Minibinder variants against Streptomyces spore-associated protein A

The binder covered a surface of spore-associated protein A made mostly of β-strands: an exposed strand edge, a largely nonpolar patch beside it, and a rim of charged side chains and loops. All structures and binding outcomes described here came from computation, and none was measured.

Target sequence: MANLCGAEYDTITLALRLPTDASRLGTLWVYGGNGAGSSQNTCSVFDNNTGTSKWMKLQLCDNYTNTPCDVDQGTFSQYAGPVWQKPGGCGTVTALMKASSSSSTYLINRVADNVTNCN

Starting binder, 82 residues: MKVLAVGENGDTLTADITDDGVEVLANGGKERMSAKNLADAIAKLRRILRNFPLSPEERALVEMFVRALRLFHRDLKRGRRR

Computed backbone of the complex, before any changes:
Amino acid sequence: MANLCGAEYDTITLALRLPTDASRLGTLWVYGGNGAGSSQNTCSVFDNNTGTSKWMKLQLCDNYTNTPCDVDQGTFSQYAGPVWQKPGGCGTVTALMKASSSSSTYLINRVADNVTNCN
Amino acid sequence: MKVLAVGENGDTLTADITDDGVEVLANGGKERMSAKNLADAIAKLRRILRNFPLSPEERALVEMFVRALRLFHRDLKRGRRR
Repeated sequence: MANLCGAEYDTITLALRLPTDASRLGTLWVYGGNGAGSSQNTCSVFDNNTGTSKWMKLQLCDNYTNTPCDVDQGTFSQYAGPVWQKPGGCGTVTALMKASSSSSTYLINRVADNVTNCN
Repeated sequence: MKVLAVGENGDTLTADITDDGVEVLANGGKERMSAKNLADAIAKLRRILRNFPLSPEERALVEMFVRALRLFHRDLKRGRRR
């Protein structure tokens, strides 16, 4: 399988079933690449596991004060992302899903902090 | 492909998954386990969860690790279109 993030991102550091462990509408993947701890490059992909298109937003932020977040959003049938932070800074990922862009209800609304190896 | 899990106390589990097999390392290699493939590794780890007297911290770490491995195993071979 080709790695969507790139060859260096060879370590899964987070894998979550969303919105809950029992109810998998999506899967949040976070990968570490080159570097160690907060210096490790980070990539994330947010899979759509529903079988139909959903509005999705994936946002990856580091923890530095002046770095913009990397964001991918739109209506996707398979996944949102990849998104990167280089370095990851022990950062934060946000994964959102709605049935459509016009929906007022989130099917998934997850924020995960410290998503790279912070040690 | 590798999988890393880090426990609250800093303990680590890593899996190095290749075509030749899977190597699972605890705490940077202080303990190790080899498996023929990812399915075998998952089975061996689940047997540890059933049969070995793990502390609550150790159990939580192994469960998190197995959950990640099972998700990765299920999603191998998936085609990618946006």

In the starting design, K2 and L4 in the binder's first strand formed backbone hydrogen bonds with the target strand carrying D10 and I12. The binder's second helix laid L71, F72 and D75 against target W29, and its arginine-rich tail reached toward target D47 and Y79. Each step changed the baseline, meaning the best design up to that point, and was compared with it. All changes were in the binder.

1. Following L4->Y, the binder was predicted to bind about as strongly as before. The tyrosine kept the backbone hydrogen bond to target I12, which needs no particular side chain, and also touched and hydrogen-bonded to target N117. The added contact brought no clear benefit, and the baseline kept L4.

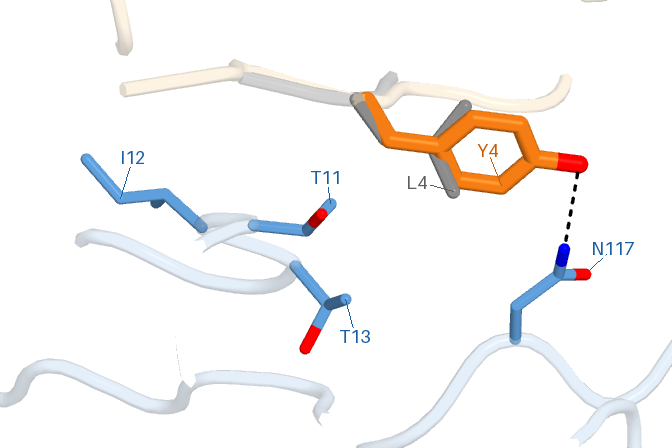
L4->Y near target T11, I12, T13 and N117, with the old side chain in gray, the new one in orange and target residues in blue. These views use one predicted model apiece and draw its polar contacts as dashes; only those that persist from model to model count as bonds in the text.

2. The D75->G variant was a weaker predicted binder than the baseline. In the second helix, D75 had formed a salt bridge with target R24 and rested on W29, though close to the like charge of target D47. The variant could not be placed reliably and was dropped. Glycine offers no side chain for those contacts and may also have loosened the helix.

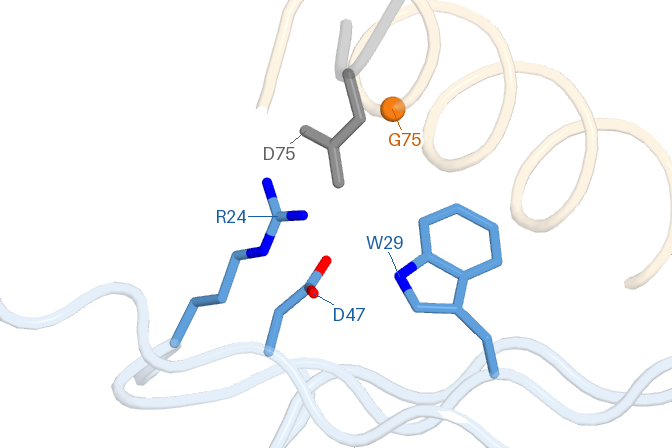
D75->G laid onto the earlier design's pose, with target R24, W29 and D47.

3. A68->M was worth a look, because it greatly improved predicted binding. The alanine, in the second helix, had only grazed target A15, whereas methionine lay along target I12, T13, L14 and A15. Its long, flexible, nonpolar side chain probably filled space left open between the helix and the target strand. This variant became the baseline.

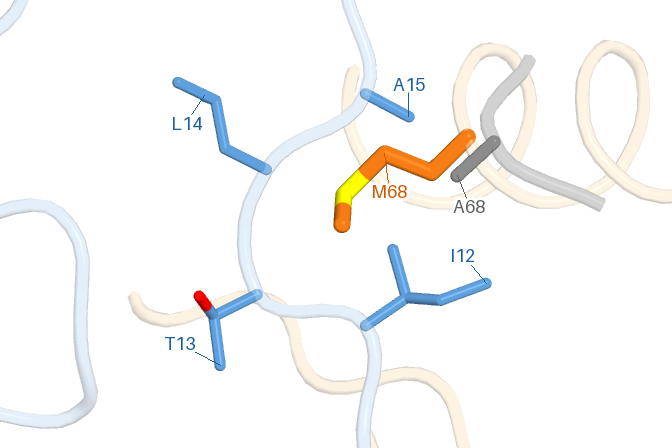
A68->M beside target I12, T13, L14 and A15.

4. Following R74->P and R82->Y, the binder was predicted to bind far more weakly. Helix residue R74 had sat near the like charges of target R17 and R24, and tail residue R82 had brushed target Q78. No dependable pose emerged, and neither change was kept. Proline could have disrupted the helix, but its effect could not be separated from that of the tyrosine.

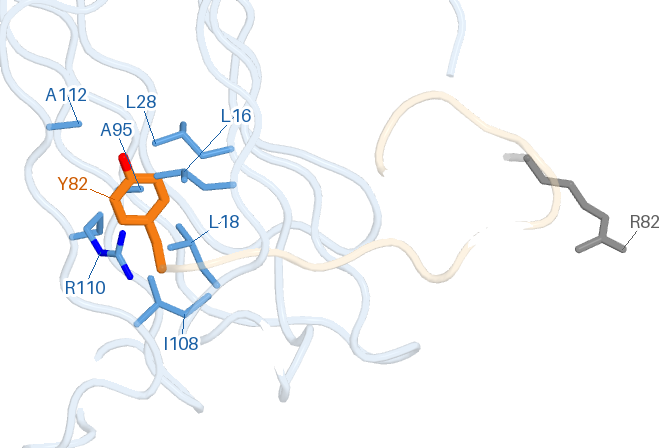
R82->Y laid onto the earlier design's pose, with target residues including L16, L18, L28 and R110.

5. The variant with R67->S and D75->L was a stronger predicted binder than the baseline. Serine gave up a salt bridge to target D21 and made no lasting contact. Leucine lost the salt bridge to target R24 but stayed on W29, while binder R80 gained packing against target L4 and D47. Leucine plausibly suited the tryptophan ring and relieved repulsion from target D47, although neither change was tested alone. Both were carried forward.

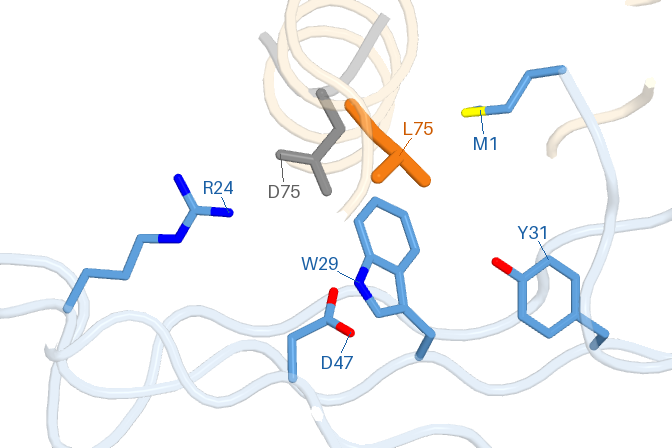
D75->L among target R24, W29, Y31 and D47.

6. The pairing of F72->I and R80->Y was of interest because it sharply impaired predicted binding. Isoleucine still touched target I12 and W29, as phenylalanine had. R80 had lain against target L4, D47 and Y79, with a salt bridge to D47 and a hydrogen bond to Y31, whereas tyrosine merely skimmed target A2. The binder's first strand also lost packing against target N3, D10 and I12. Either change could have been responsible, and both were discarded.

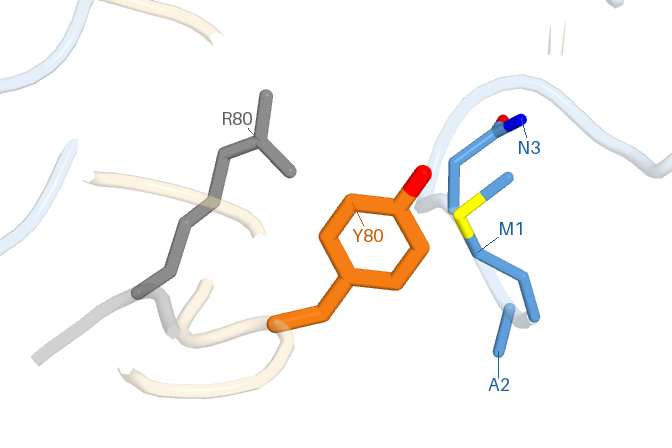
R80->Y near target M1, A2 and N3, with the old binder laid onto the new pose.

7. After M68->S and L71->V, modelled binding was far weaker. M68 had covered the target strand from I12 to A15, and L71 had nestled among target A15, L16, R17, T27 and W29. The variant had no trustworthy placement and was set aside. Shortening both side chains probably removed much of the helix's nonpolar contact, though the share of each was unknown.

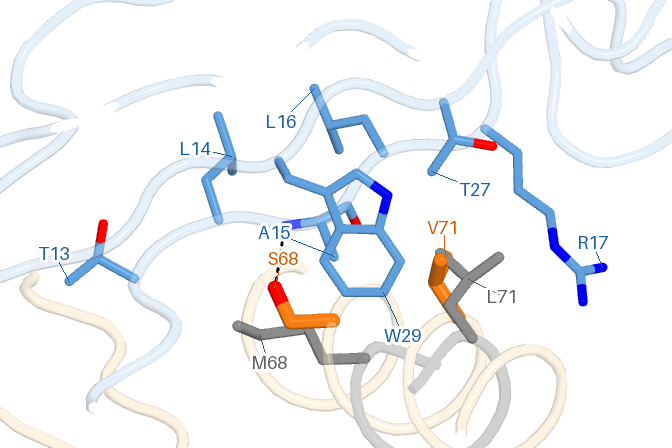
M68->S and L71->V with target residues including T13, A15, R17 and W29.

8. The L71->F variant was a much weaker predicted binder than the baseline. Leucine's seat between target A15, T27 and W29 gave way to an uncertain pose. Phenylalanine is also nonpolar, so the likely difficulty was the size and flat shape of its ring. L71 stayed.

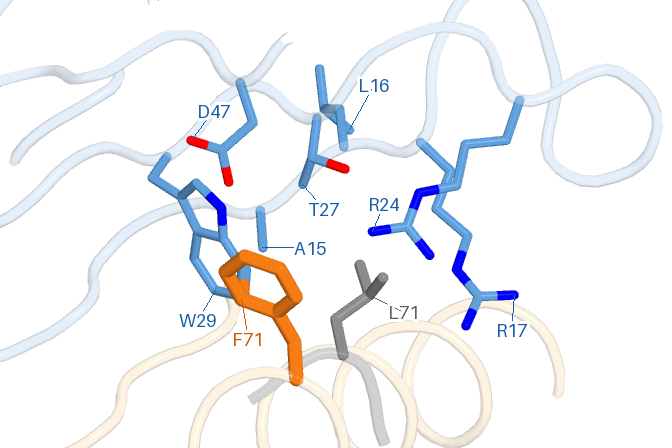
L71->F with target A15, L16, R17, T27 and W29.

9. F72->I with L75->S merited a look, because the pair greatly weakened predicted binding. Position 72 still met target I12 and W29, and position 75 still met W29. Binder L4 gained contact with target T13, but binder M1 lost target N3 and D10, and binder V3 lost target I12. The same losses had accompanied F72->I in step 6, hinting that the aromatic ring helped to seat the first strand, though it was never replaced by isoleucine alone. Neither change was kept.

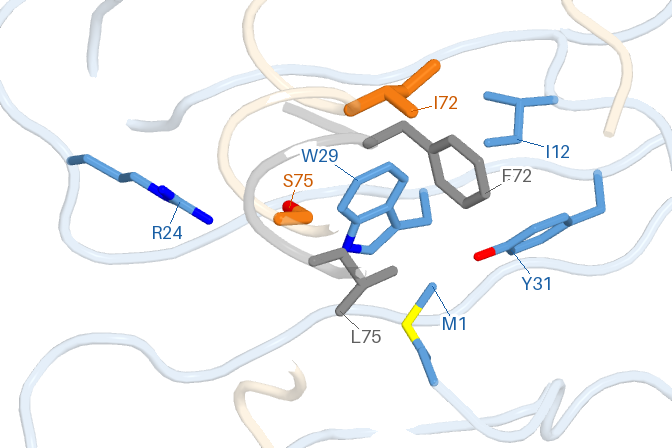
F72->I and L75->S near target I12, R24, W29 and Y31.

10. Following V3->S and R82->S, the binder was expected to bind far more weakly. V3 had rested against target I12 from the first strand, while R82 had only lightly touched target S77 and Q78. The variant's position was unresolved, and the baseline stood. Losing valine's nonpolar contact may have mattered, but the tail change could equally have contributed.

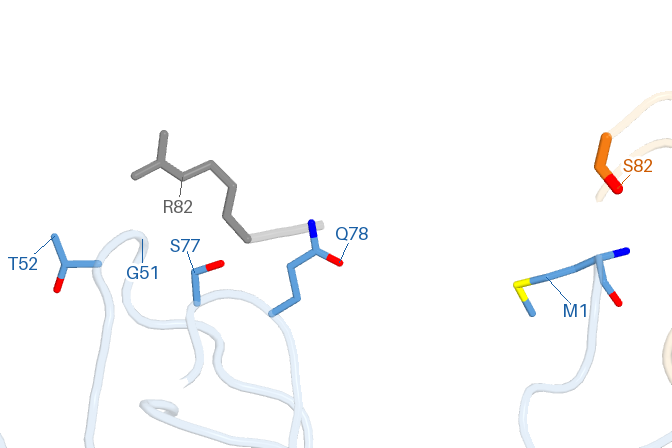
R82->S laid onto the earlier design's pose, with target G51, T52, S77 and Q78.

11. The L75->F variant was computed to be a far weaker binder than the baseline. Leucine had packed against target W29, and with phenylalanine no convincing complex was found. The space beside the tryptophan seemed to accept a medium aliphatic side chain more readily than a bulky ring. L75 was retained.

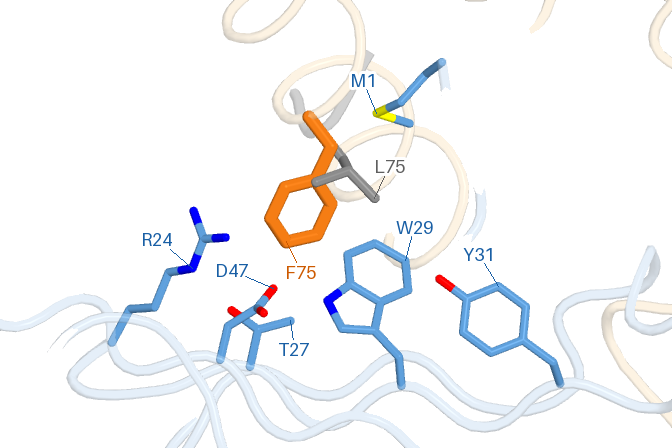
L75->F laid onto the earlier design's pose, with target R24, W29, Y31 and D47.

12. L75->N was worth noting, because it impaired predicted binding. Asparagine kept the contact with target W29, but binder R80 lost its packing against target D47, and binder M1 lost target N3. Binder R82 gained a salt bridge to target D72 and contact with F76 and Y79, which did not make up the difference. Since asparagine is close to leucine in size, its polarity was the likely drawback. The baseline was unchanged.

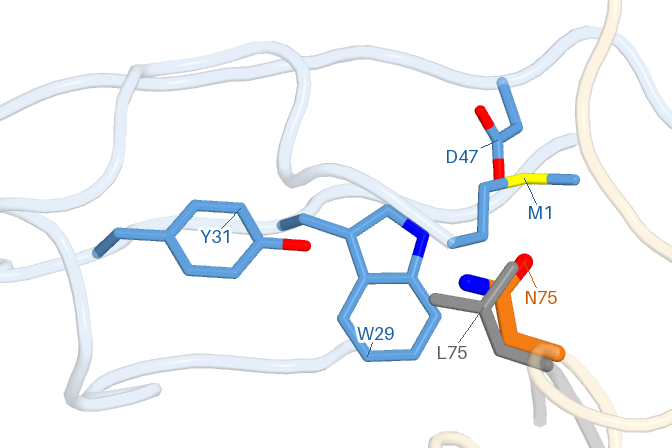
L75->N beside target M1, W29, Y31 and D47.

13. Following R80->H, predicted binding was much weaker. Histidine held no stable contact, where arginine had packed against target L4 and Y79, hydrogen-bonded to Y31 and paired with the charge of D47. The binder shifted, and its F72 came away from target W29. Shorter and mostly uncharged, histidine probably could not anchor the tail in the same way. R80 stayed.

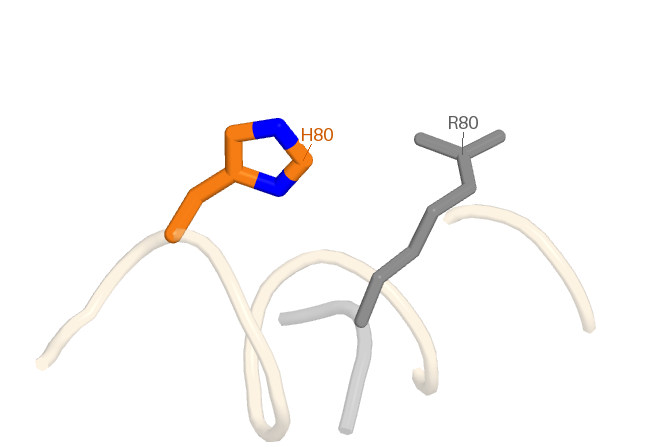
R80->H, with the old binder laid onto the new pose and no target residue near enough to draw.

14. The variant with L71->W and R82->L was a far weaker predicted binder than the baseline. It had no reliable pose to compare with the close fit of L71 against target A15, T27 and W29, or the glancing contact of R82 with target S77 and Q78. Tryptophan may have been too large, as phenylalanine had seemed, but the tail change clouded that reading. Both were dropped.

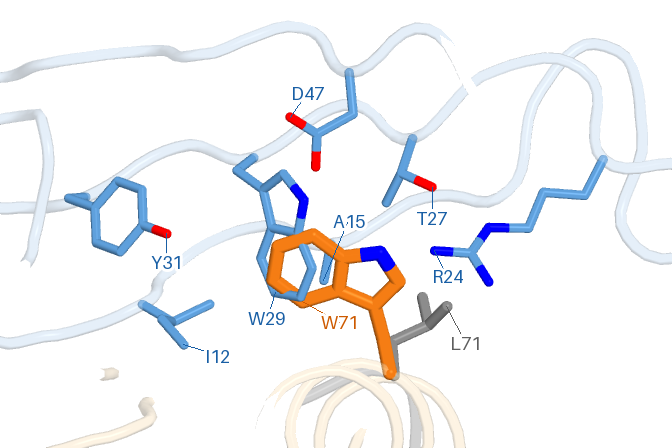
L71->W laid onto the earlier design's pose, with target A15, T27, W29 and Y31.

15. L71->W with G79->Y deserved a look, because it severely impaired modelled binding. Unlike the well-packed L71, G79 in the loop after the helix had made no persistent target contact. The variant could not be placed with confidence and was not kept. Crowding at position 71 was again plausible, though replacing glycine could also have restricted the turn into the tail.

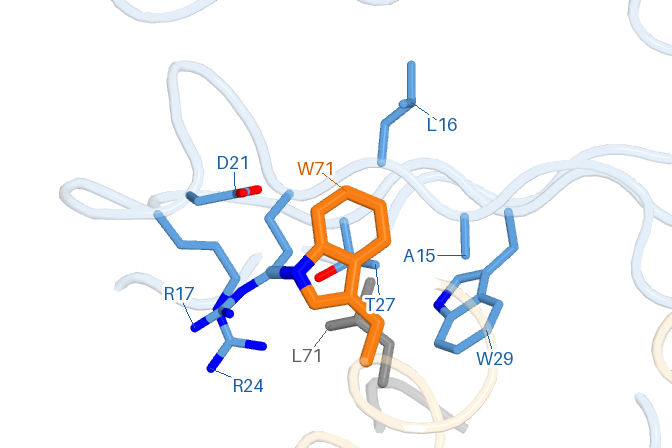
L71->W with target residues including A15, R17, D21 and W29.

16. After L71->R, the binder was predicted to bind far more weakly. Leucine's packing was replaced by no well-defined arrangement. Arginine would have brought a long, positive side chain into a largely nonpolar site near target R17 and R24, probably a mismatch in both shape and charge. The baseline kept L71.

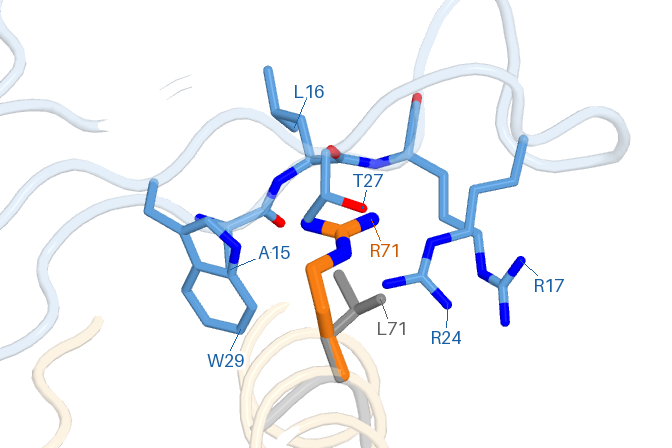
L71->R laid onto the earlier design's pose, with target A15, R17, R24 and W29.

17. The R82->I variant was a much weaker predicted binder than the baseline. The terminal arginine had only brushed target S77 and Q78, yet without it the pose became uncertain. The contacts did not explain this. The change was dropped, and it suggested that replacing R82 could also have contributed to the losses in steps 4, 10 and 14.

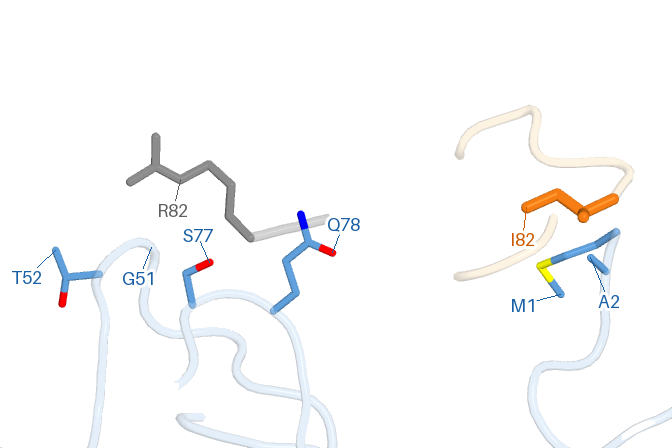
R82->I laid onto the earlier design's pose, with target G51, T52, S77 and Q78.

18. F72->Y was worth a look, because it improved predicted binding. Tyrosine kept phenylalanine's packing against target I12 and W29. Elsewhere, binder M1 gained contact with target T11, binder L4 with target N117, and binder R74 with target R24. No hydrogen bond from the new hydroxyl to the target appeared, so the gain may have come from a subtle adjustment in how the binder sat. The change was kept.

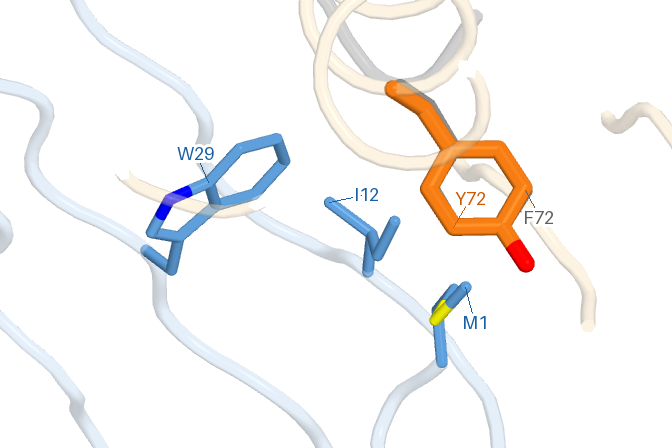
F72->Y beside target M1, I12 and W29.

The best design overall came from step 18 and carried R67->S, A68->M, F72->Y and D75->L. Its predicted binding was far stronger than that of the start, and its interface was modelled with confidence.

Final binder: MKVLAVGENGDTLTADITDDGVEVLANGGKERMSAKNLADAIAKLRRILRNFPLSPEERALVEMFVSMLRLYHRLLKRGRRR

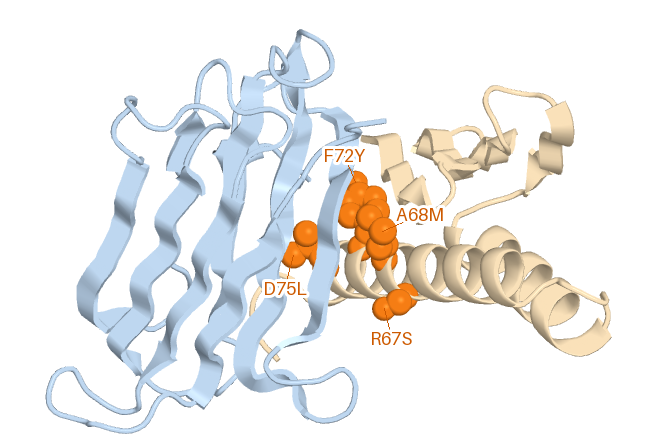
The whole final complex, with the target in pale blue, the binder in pale orange and the side chains that differ from the start as orange spheres.

The predictions favored a binder that paired its first strand with the target's edge at D10 and I12 and set a closely fitted helix over target I12, A15 and W29. On that helix, they favored the reach of methionine at position 68, leucine at 71, an aromatic ring at 72 with tyrosine ahead of phenylalanine, and a medium nonpolar side chain, leucine, at 75. The starting salt bridges from binder positions 67 and 75 could be given up together. Binder position 4, which bonded through its backbone, accepted leucine or tyrosine.

In the binder's tail, the predictions favored arginine at 80, where it reached target D47 and Y79, and also at 82, for reasons the contacts left unclear. They disfavored aromatic rings or arginine at 71, glycine, asparagine or phenylalanine at 75, histidine at 80 and isoleucine at 82. Serine at 3 or 68, valine at 71, isoleucine at 72, proline at 74 and tyrosine at 79 or 80 also appeared in variants with poor predicted binding, but only alongside other changes, so the case for avoiding each was less certain.